# Side-chain replacements in a nanobody designed against an M67 family metallopeptidase

The target was an M67 family metallopeptidase from *Niallia endozanthoxylica*, possibly a single domain of it: MKKLVWDAMVDHCLQEAPYEACGLISGKGGKNETIWKMENIEHSSTRFAMDVKQMERVFKTMKLQGEELTGIYHSHPTALPYPSRNDIKNVHYPNAAYFIVSLSFGKPNVKCYRIKNSLVTHLKINVF

The starting binder was a nanobody of 112 residues: EVQLVESGGGLVQAGGSLRLSCVASGIIVSKRWIAWYRQPPGNERDWVATIIKTIINYADSVKGRFTVSRDNAKNTLYLQMNSLEPEDTATYYCWDYRNDIWGQGTLVTVSS

The two are predicted to dock like this:
């Protein structure tokens, strides 16, 4: 993940507190290159959802820029950076990397997962 | 220039209370990730508490005893420390995440 994308993701999560923030990440050649900050339509500190029509517009814009979805992120303002039961249940893009930004520690704590068939696999994050 | 200045430390008996202050300049504390850390003698800094907007989180070791509050008009954070134990003896720091700026610290000594 590019440092600029990392910083923008964390800053978005801080800006949206106390609500969960969410967004999309796209890239070329499997790298995380572009951040797409999305509205959390749940307006909740414990849940998030994105508007489907807005997601479809973002996916079209990604393709026009020669990029594809590589990641999905959301924040946990008061919880650990591990996917909740609802996070696992609501996975619609199992090939995407799932970034969870926890705000419940001394500093922002970011973890990354593959979530497929209700299986959570921890992924290593390389920031460059 | 961003500066953080801690104050309010001192010597207190076990079971006692102290209120620490962190006065900020160059940033608006109500908009920032600010954390309290403490460094016990001969040890590394340990996280105590964090405030970001209306979210406040505490380390398990201080939950129920310590309370963070903020006075936006004074651009100041407070750490109210109650039911102090000798293990709470440390230099207490506030930290601005975004700028990676620490205060100089204030020493708290809890006697038995």
């Amino acid at each position: 993940m590019k440092k600029l994308v990392w910083d923008a993701m964390v800053d978005h999560c801080l800006q949206e507190a106390p609500y969960e923030a969410c967004g999309l990440i796209s890239g070329k050649g499997g790298k995380n290159e572009t951040i797409w900050k999305m509205e959390n339509i749940e307006h909740s500190s414990t849940r998030f959802a994105m508007d489907v029509k807005q997601m479809e517009r973002v996916f079209k814009t990604m393709k026009l820029q020669g990029e594809e979805l590589t990641g999905i992120y959301h924040s946990h303002p008061t919880a650990l950076p591990y996917p909740s039961r609802n996070d696992i249940k609501n996975v619609h893009y199992p090939n995407a990397a799932y970034f969870i930004v926890s705000l419940s520690f001394g500093k922002p704590n970011v973890k990354c997962y593959r979530i497929k068939n209700s299986l959570v696999t921890h992924l290593k994050i390389n920031v460059f | 220039e961003v500066q953080l200045v801690e104050s309010g430390g001192g010597l207190v008996q076990a079971g006692g209370s102290l209120r620490l202050s962190c006065v900020a300049s160059g940033i608006i504390v109500s908009k920032r990730w600010i954390a309290w850390y403490r460094q016990p003698p001969g040890n590394e800094r340990d996280w105590v508490a964090t405030i970001i907007k209306t979210i406040i989180n505490y380390a398990d070791s201080v939950k129920g005893r310590f309370t963070v509050s903020r006075d936006n008009a004074k651009n100041t954070l407070y750490l109210q420390m109650n039911s102090l134990e000798p293990e709470d003896t440390a230099t207490y720091y506030c930290w601005d995440y975004r700028n990676d700026i620490w205060g100089q610290g204030t020493l708290v000594t809890v006697s038995s």

Both chains are numbered sequentially, without an antibody numbering scheme. The site on the target comprised a helical part, including Val10, Asp11, Leu14 and Gln15, and loops bearing Ala17, Pro18, Pro77, Thr78 and the stretch from Leu103 to Pro108. The nanobody met it with its three complementarity-determining regions (CDRs) and the framework residues Tyr37 and Trp47.

None of these binders was made or assayed, and all structures and outcomes are computed. Each trial altered the best design so far, termed the reference, and was compared with it.

## The CDR2 edge and CDR3

With p.Asn57Arg in place, the target was predicted to be engaged worse than by the starting design. The binder's Asn57, in CDR2, had hydrogen-bonded to the backbone of target Leu103 and rested against Ser104. Arginine kept the Ser104 contact and reached target Thr78 but lost the hydrogen bond, suggesting that the short amide suited this backbone better.

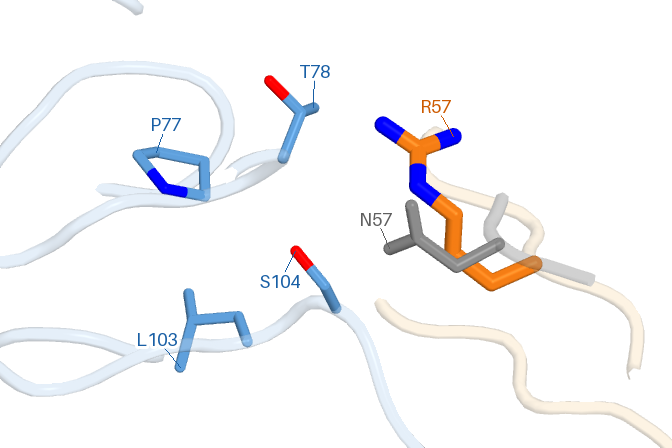
The p.Asn57Arg replacement beside target Thr78, Leu103 and Ser104, with the old side chain gray, the new one orange and target residues blue. In every panel, a dashed line is a polar contact in that particular model; only those that persist from model to model count as bonds in the text.

Once p.Trp95Leu was introduced, the nanobody became a weaker binder in the model. Its CDR3 tryptophan had lain against target Lys107, whereas leucine made no stable contact, and binder Tyr97 exchanged target Val10 for Lys107. A broad indole ring can cover the aliphatic stem of a lysine, which leucine was probably too small to do from here.

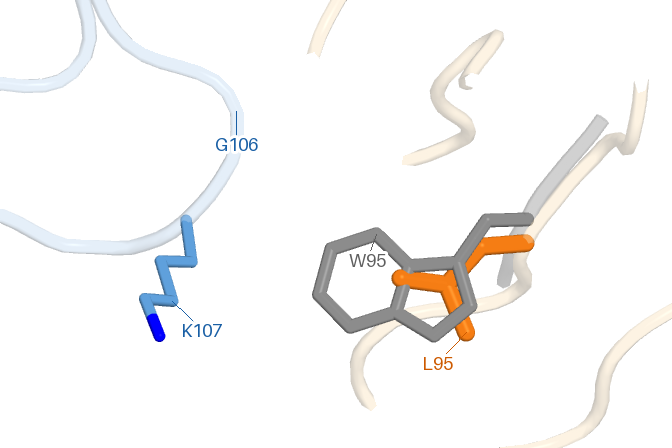
The p.Trp95Leu replacement near target Gly106 and Lys107.

For predicted binding, the combination of p.Ile55Phe, p.Tyr97Ser and p.Arg98Asp was strongly detrimental. In the reference, binder Ile55 had contacted target Pro18 and Pro77, Tyr97 had covered Val10, Leu14 and Pro108, and Arg98 had grazed Asp11. The variant could not be placed reliably on the target. Loss of the tyrosine ring and a new negative charge near Asp11 were plausible causes, but the replacements could not be separated.

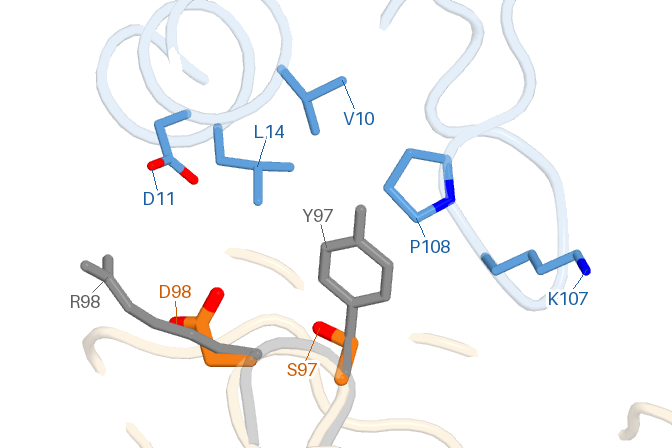
The p.Tyr97Ser and p.Arg98Asp replacements, laid onto the reference pose, near target Val10, Asp11, Leu14 and Pro108.

With p.Tyr97Asn alone, modelled engagement was also far worse than in the reference, and no dependable complex emerged. A small polar amide would presumably leave exposed the hydrophobic patch of target Val10, Leu14 and Pro108 that the tyrosine had covered. The starting design remained the reference.

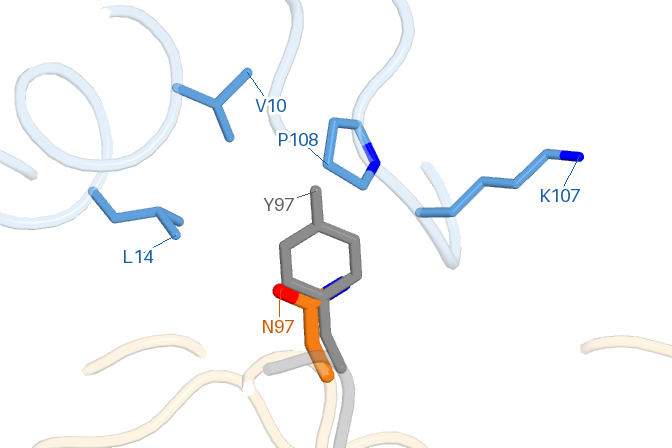
The p.Tyr97Asn replacement near target Val10, Leu14 and Pro108.

## The surface around target Leu14 and Gly106

Once p.Ile52Tyr was introduced, the nanobody became a tighter predicted binder. Its Ile52, in CDR2, had only brushed target Leu14 and Ala17. Tyrosine packed against both and hydrogen-bonded to the Leu14 backbone, as did the neighboring binder Lys53. These gains apparently outweighed a shift of binder Tyr97 from target Val10 and Leu14 to Lys107. This variant became the reference.

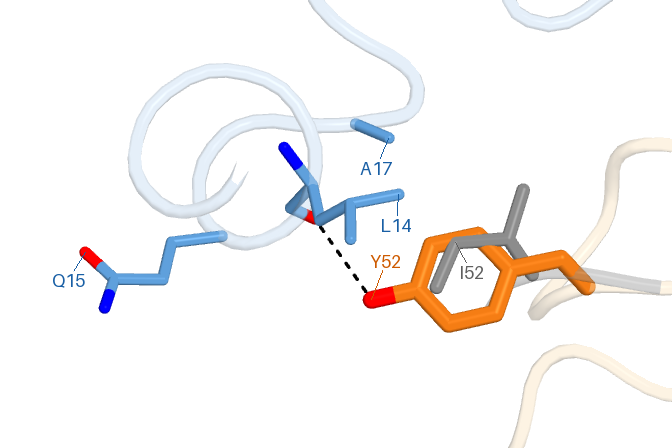
The p.Ile52Tyr replacement beside target Leu14, Gln15 and Ala17.

As far as computed binding went, p.Tyr52Val was highly detrimental. Valine scarcely reached target Leu14 and could not reproduce the tyrosine's hydrogen bond, while binder Lys53 lost its bonds to the backbone of target Leu14 and Ala17. Binder Tyr97 moved from target Lys107 back to Val10. In this background, the tyrosine appeared to support its neighbor's contacts as well as its own.

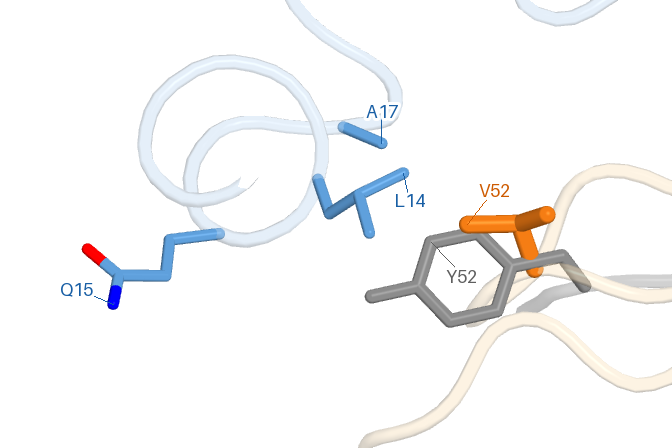
The p.Tyr52Val replacement beside target Leu14, Gln15 and Ala17.

With p.Trp33Phe in place, the target was expected to be engaged worse than by the reference. This CDR1 residue still packed against target Leu14, Gly106, Lys107 and Pro108, but it no longer reached Leu103 and, lacking the indole NH, gave up a hydrogen bond to the Gly106 backbone. Binder Asn57 also lost its bond to target Leu103. Binder Tyr37 gained a bond to Gly106, and Tyr97 traded target Lys107 for Val10 and Leu14, which seemingly did not compensate here.

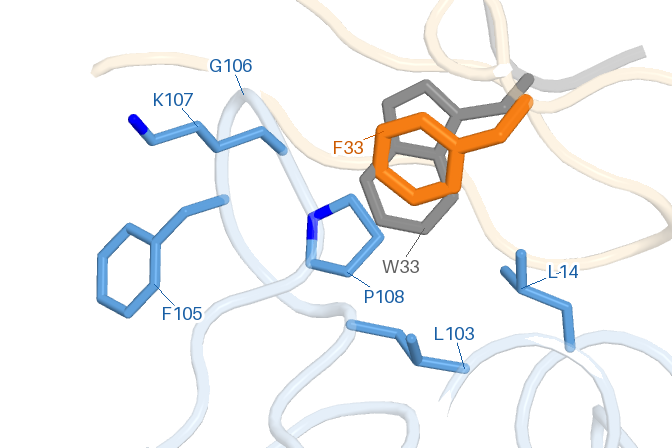
The p.Trp33Phe replacement among target Leu14, Leu103, Gly106, Lys107 and Pro108.

The introduction of p.Tyr52Arg gave a far weaker predicted binder, whose position on the target was uncertain. Arginine can donate hydrogen bonds, but its flexible, charged side chain may have been a poor substitute for a ring lying against the nonpolar target residues Leu14 and Ala17.

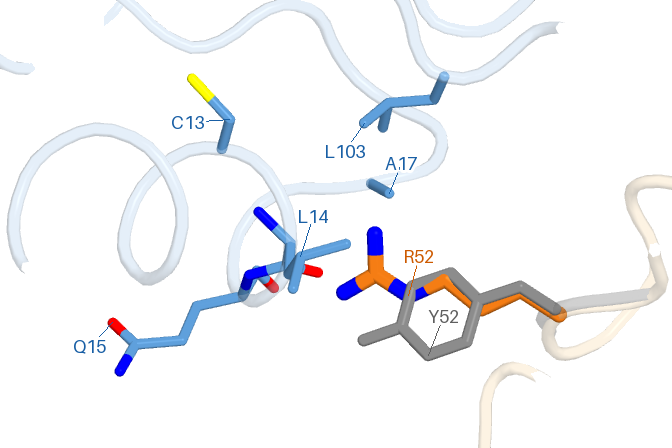
The p.Tyr52Arg replacement, laid onto the reference pose, near target Leu14, Gln15 and Ala17.

For modelled binding, p.Tyr97Met was severely detrimental. The binder's tyrosine had rested on target Lys107 and Pro108 in this reference, and with methionine no trustworthy arrangement was found. Hydrophobicity alone thus seemed insufficient, perhaps because a flexible chain lacks the flat face that a ring presents to proline.

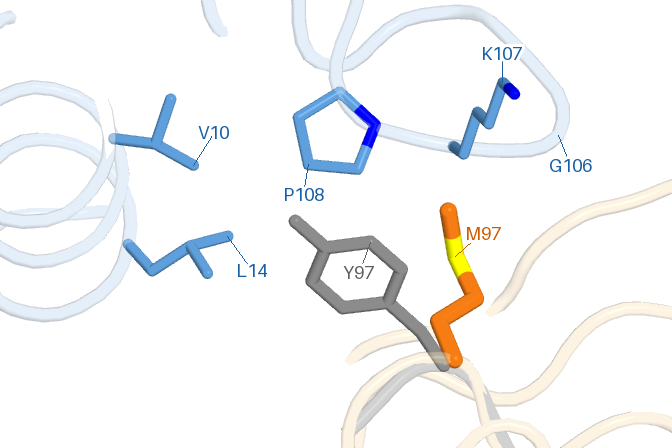
The p.Tyr97Met replacement, laid onto the reference pose, near target Lys107 and Pro108.

With p.Thr50Ile in place, predicted engagement fell far below that of the reference, and the binding mode was unresolved. Binder Thr50, in CDR2, had hydrogen-bonded to the backbone of target Phe105. Isoleucine keeps the branched shape but is larger and has no hydroxyl, so it probably left that backbone group unpaired or crowded it.

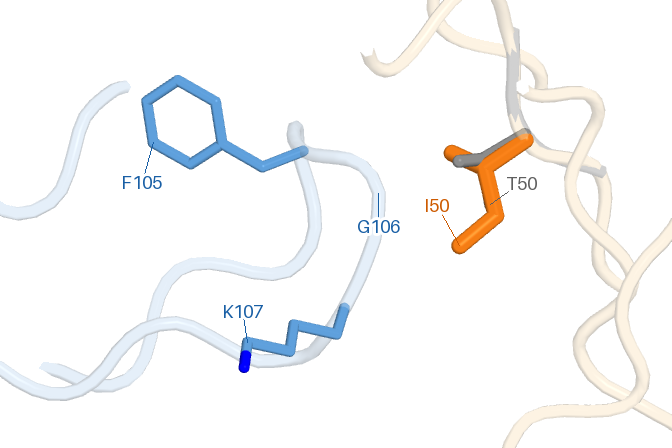
The p.Thr50Ile replacement, laid onto the reference pose, near target Phe105 and Gly106.

Once p.Tyr97Leu was introduced, the nanobody became a much weaker binder in the calculations, again without a credible complex. Leucine, like methionine, was a nonpolar substitute for the ring on target Lys107 and Pro108, and the result strengthened the inference that an aromatic side chain was needed. The reference still differed from the start only by p.Ile52Tyr.

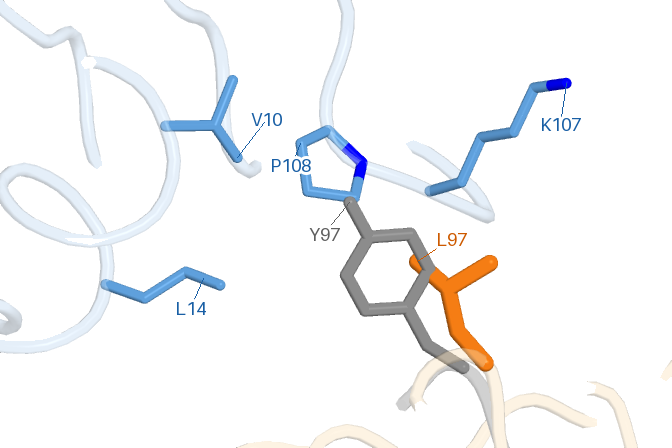
The p.Tyr97Leu replacement, laid onto the reference pose, near target Lys107 and Pro108.

## CDR2 and its neighbors

Taken together, p.Tyr52Lys, p.Thr54Ser and p.Ile55Val were strongly detrimental to predicted binding. They replaced the binder's ring on target Leu14 and Ala17 with a charged chain, trimmed a threonine that skimmed target Pro18, and shortened the side chain on Pro18 and Pro77. No reliable pose remained to show which change mattered.

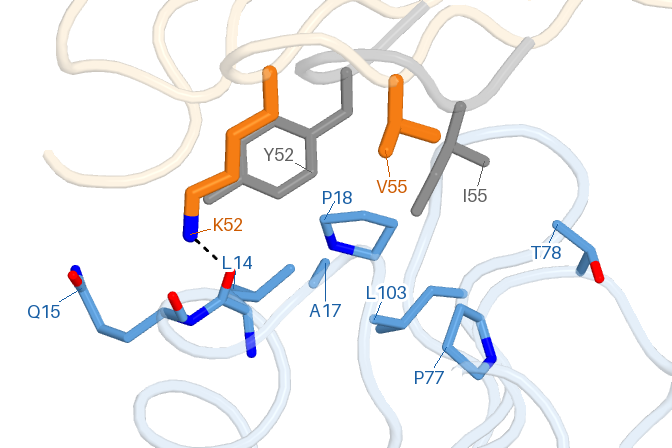
The p.Tyr52Lys and p.Ile55Val replacements near target Leu14, Ala17, Pro18 and Pro77.

With p.Tyr52Ser, p.Thr54Asn and p.Asn57Val in place, modelled engagement was far worse than in the reference, and the binder's placement was doubtful. The set removed both the ring that bonded to target Leu14 and the amide that bonded to Leu103, and altered the marginal contact with Pro18. Any of these could have contributed.

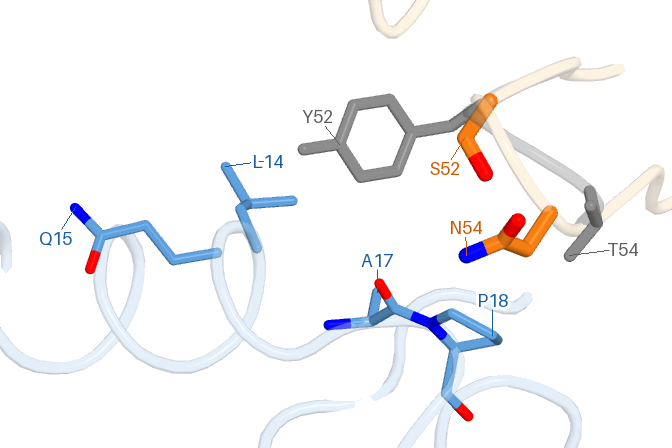
The p.Thr54Asn and p.Tyr52Ser replacements, laid onto the reference pose, near target Leu14, Ala17 and Pro18.

Once p.Tyr52Ala was introduced, the nanobody became a weaker predicted binder. Alanine made only glancing contact with target Leu14, and binder Lys53 lost its bonds to the backbone of target Leu14, Gln15 and Ala17. However, binder Thr54 formed a bond to the Ala17 backbone, and Ile55 gained contacts with target Ala17 and Leu103. This rearrangement may explain why alanine cost less than valine had, so side-chain size alone did not account for the outcomes at position 52.

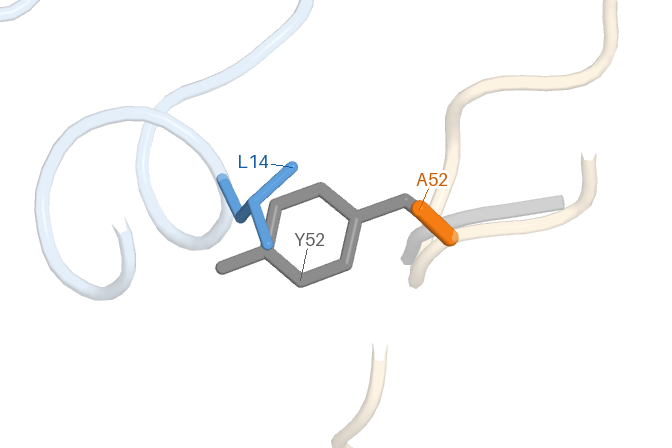
The p.Tyr52Ala replacement beside target Leu14, with the reference binder laid onto the new pose.

As far as expected binding went, p.Tyr52Phe with p.Ile55Arg and p.Asn57Arg was highly detrimental, leaving no well-defined complex. The binder lost the hydroxyl near target Leu14, gained a charge where isoleucine had met target Pro18 and Pro77, and lost the amide bonded to Leu103. Arginine at position 57 had already been unfavorable alone, so the result did not establish whether phenylalanine could serve at position 52.

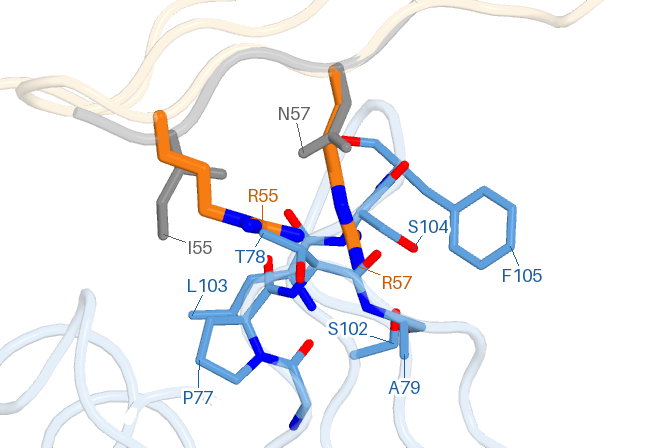
The p.Ile55Arg and p.Asn57Arg replacements, laid onto the reference pose, near target Pro77, Thr78, Leu103 and Ser104.

With p.Asn57Asp in place, the target was predicted to be engaged far worse than by the reference, and the pose could not be trusted. Aspartate is nearly the same shape as asparagine, but it is charged and cannot normally donate a hydrogen bond. The binder's amide had probably been donating to the backbone carbonyl of target Leu103, which a carboxylate would repel.

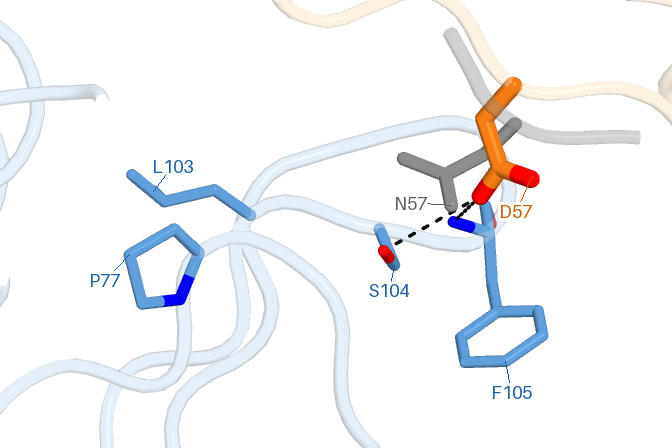
The p.Asn57Asp replacement near target Pro77, Leu103 and Ser104.

The introduction of p.Ile55Leu produced a tighter binder in the model. Leucine retained the contacts with target Pro18 and Pro77 and added one with Leu103. Moving the branch point one carbon outward appeared to fit this hydrophobic surface better without any increase in size. The variant, carrying Tyr52 and Leu55, became the reference.

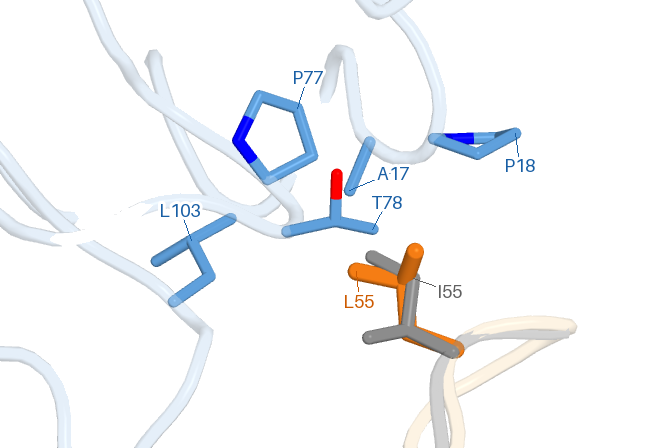
The p.Ile55Leu replacement among target Pro18, Pro77 and Leu103.

For predicted binding, the combination of p.Val29Ile, p.Trp33Phe and p.Tyr52Val was beneficial, and it was carried forward. Binder position 29, in CDR1, made no persistent target contact before or after. Phe33 kept the packing on target Leu14 and Gly106 to Pro108, but lost Leu103 and the bond to Gly106, while Val52 packed only on Leu14. Binder Tyr37 gained packing and a backbone hydrogen bond at target Gly106, and Leu55 extended to target Ala17. Binder Lys53 lost its bond to Leu14 and its packing on Ala17, and Tyr97 left target Lys107.

Both p.Trp33Phe and p.Tyr52Val had been unfavorable singly, before Leu55 was present. The smaller side chains may have let the binder settle differently, but the contacts did not fully explain the reversal, and no single replacement could be credited.

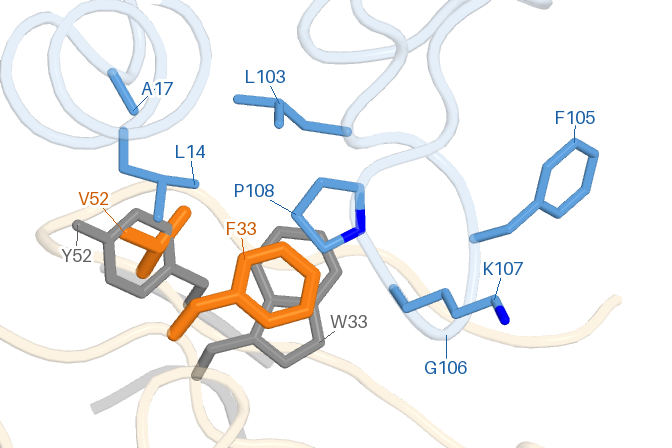
The p.Trp33Phe and p.Tyr52Val replacements near target Leu14, Ala17, Gly106 and Pro108.

## The resulting interface

This last variant was the best design overall, with a confidently modelled interface and far better predicted binding than the start, from which it differed by p.Val29Ile, p.Trp33Phe, p.Ile52Val and p.Ile55Leu: EVQLVESGGGLVQAGGSLRLSCVASGIIISKRFIAWYRQPPGNERDWVATIVKTLINYADSVKGRFTVSRDNAKNTLYLQMNSLEPEDTATYYCWDYRNDIWGQGTLVTVSS

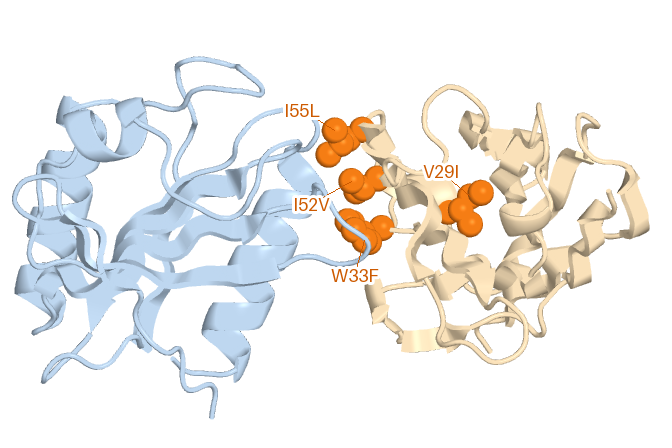
The whole final complex, with the target pale blue, the binder pale orange and the side chains that differ from the start as orange spheres.

The predictions favored aromatic cover over the target's helix and the loop from Phe105 to Pro108. Binder Tyr97, on target Val10, Leu14 and Pro108, tolerated none of the non-aromatic substitutes tried, and Trp95 was preferred to leucine against target Lys107. Position 33 held a ring throughout, with tryptophan or phenylalanine preferred according to its surroundings. Binder Tyr37 and Trp47 at target Gly106, and the final salt bridge from Arg98 to target Asp11, also contributed contacts but were never tested singly.

In CDR2, the predictions favored small, neutral hydrogen-bonding residues facing the target backbone, namely Thr50 at Phe105 and Asn57 at Leu103 and Pro77, with Lys53 bonding to target Gln15. Leucine suited position 55, against target Ala17, Pro18, Pro77 and Leu103. Position 52 favored an uncharged side chain that packed on target Leu14: tyrosine among single replacements, and valine only in the company of Ile29, Phe33 and Leu55. The changes to avoid, by these predictions, were a charge at position 52 or 57, a nonpolar substitute for Thr50, and loss of the ring at position 95 or 97.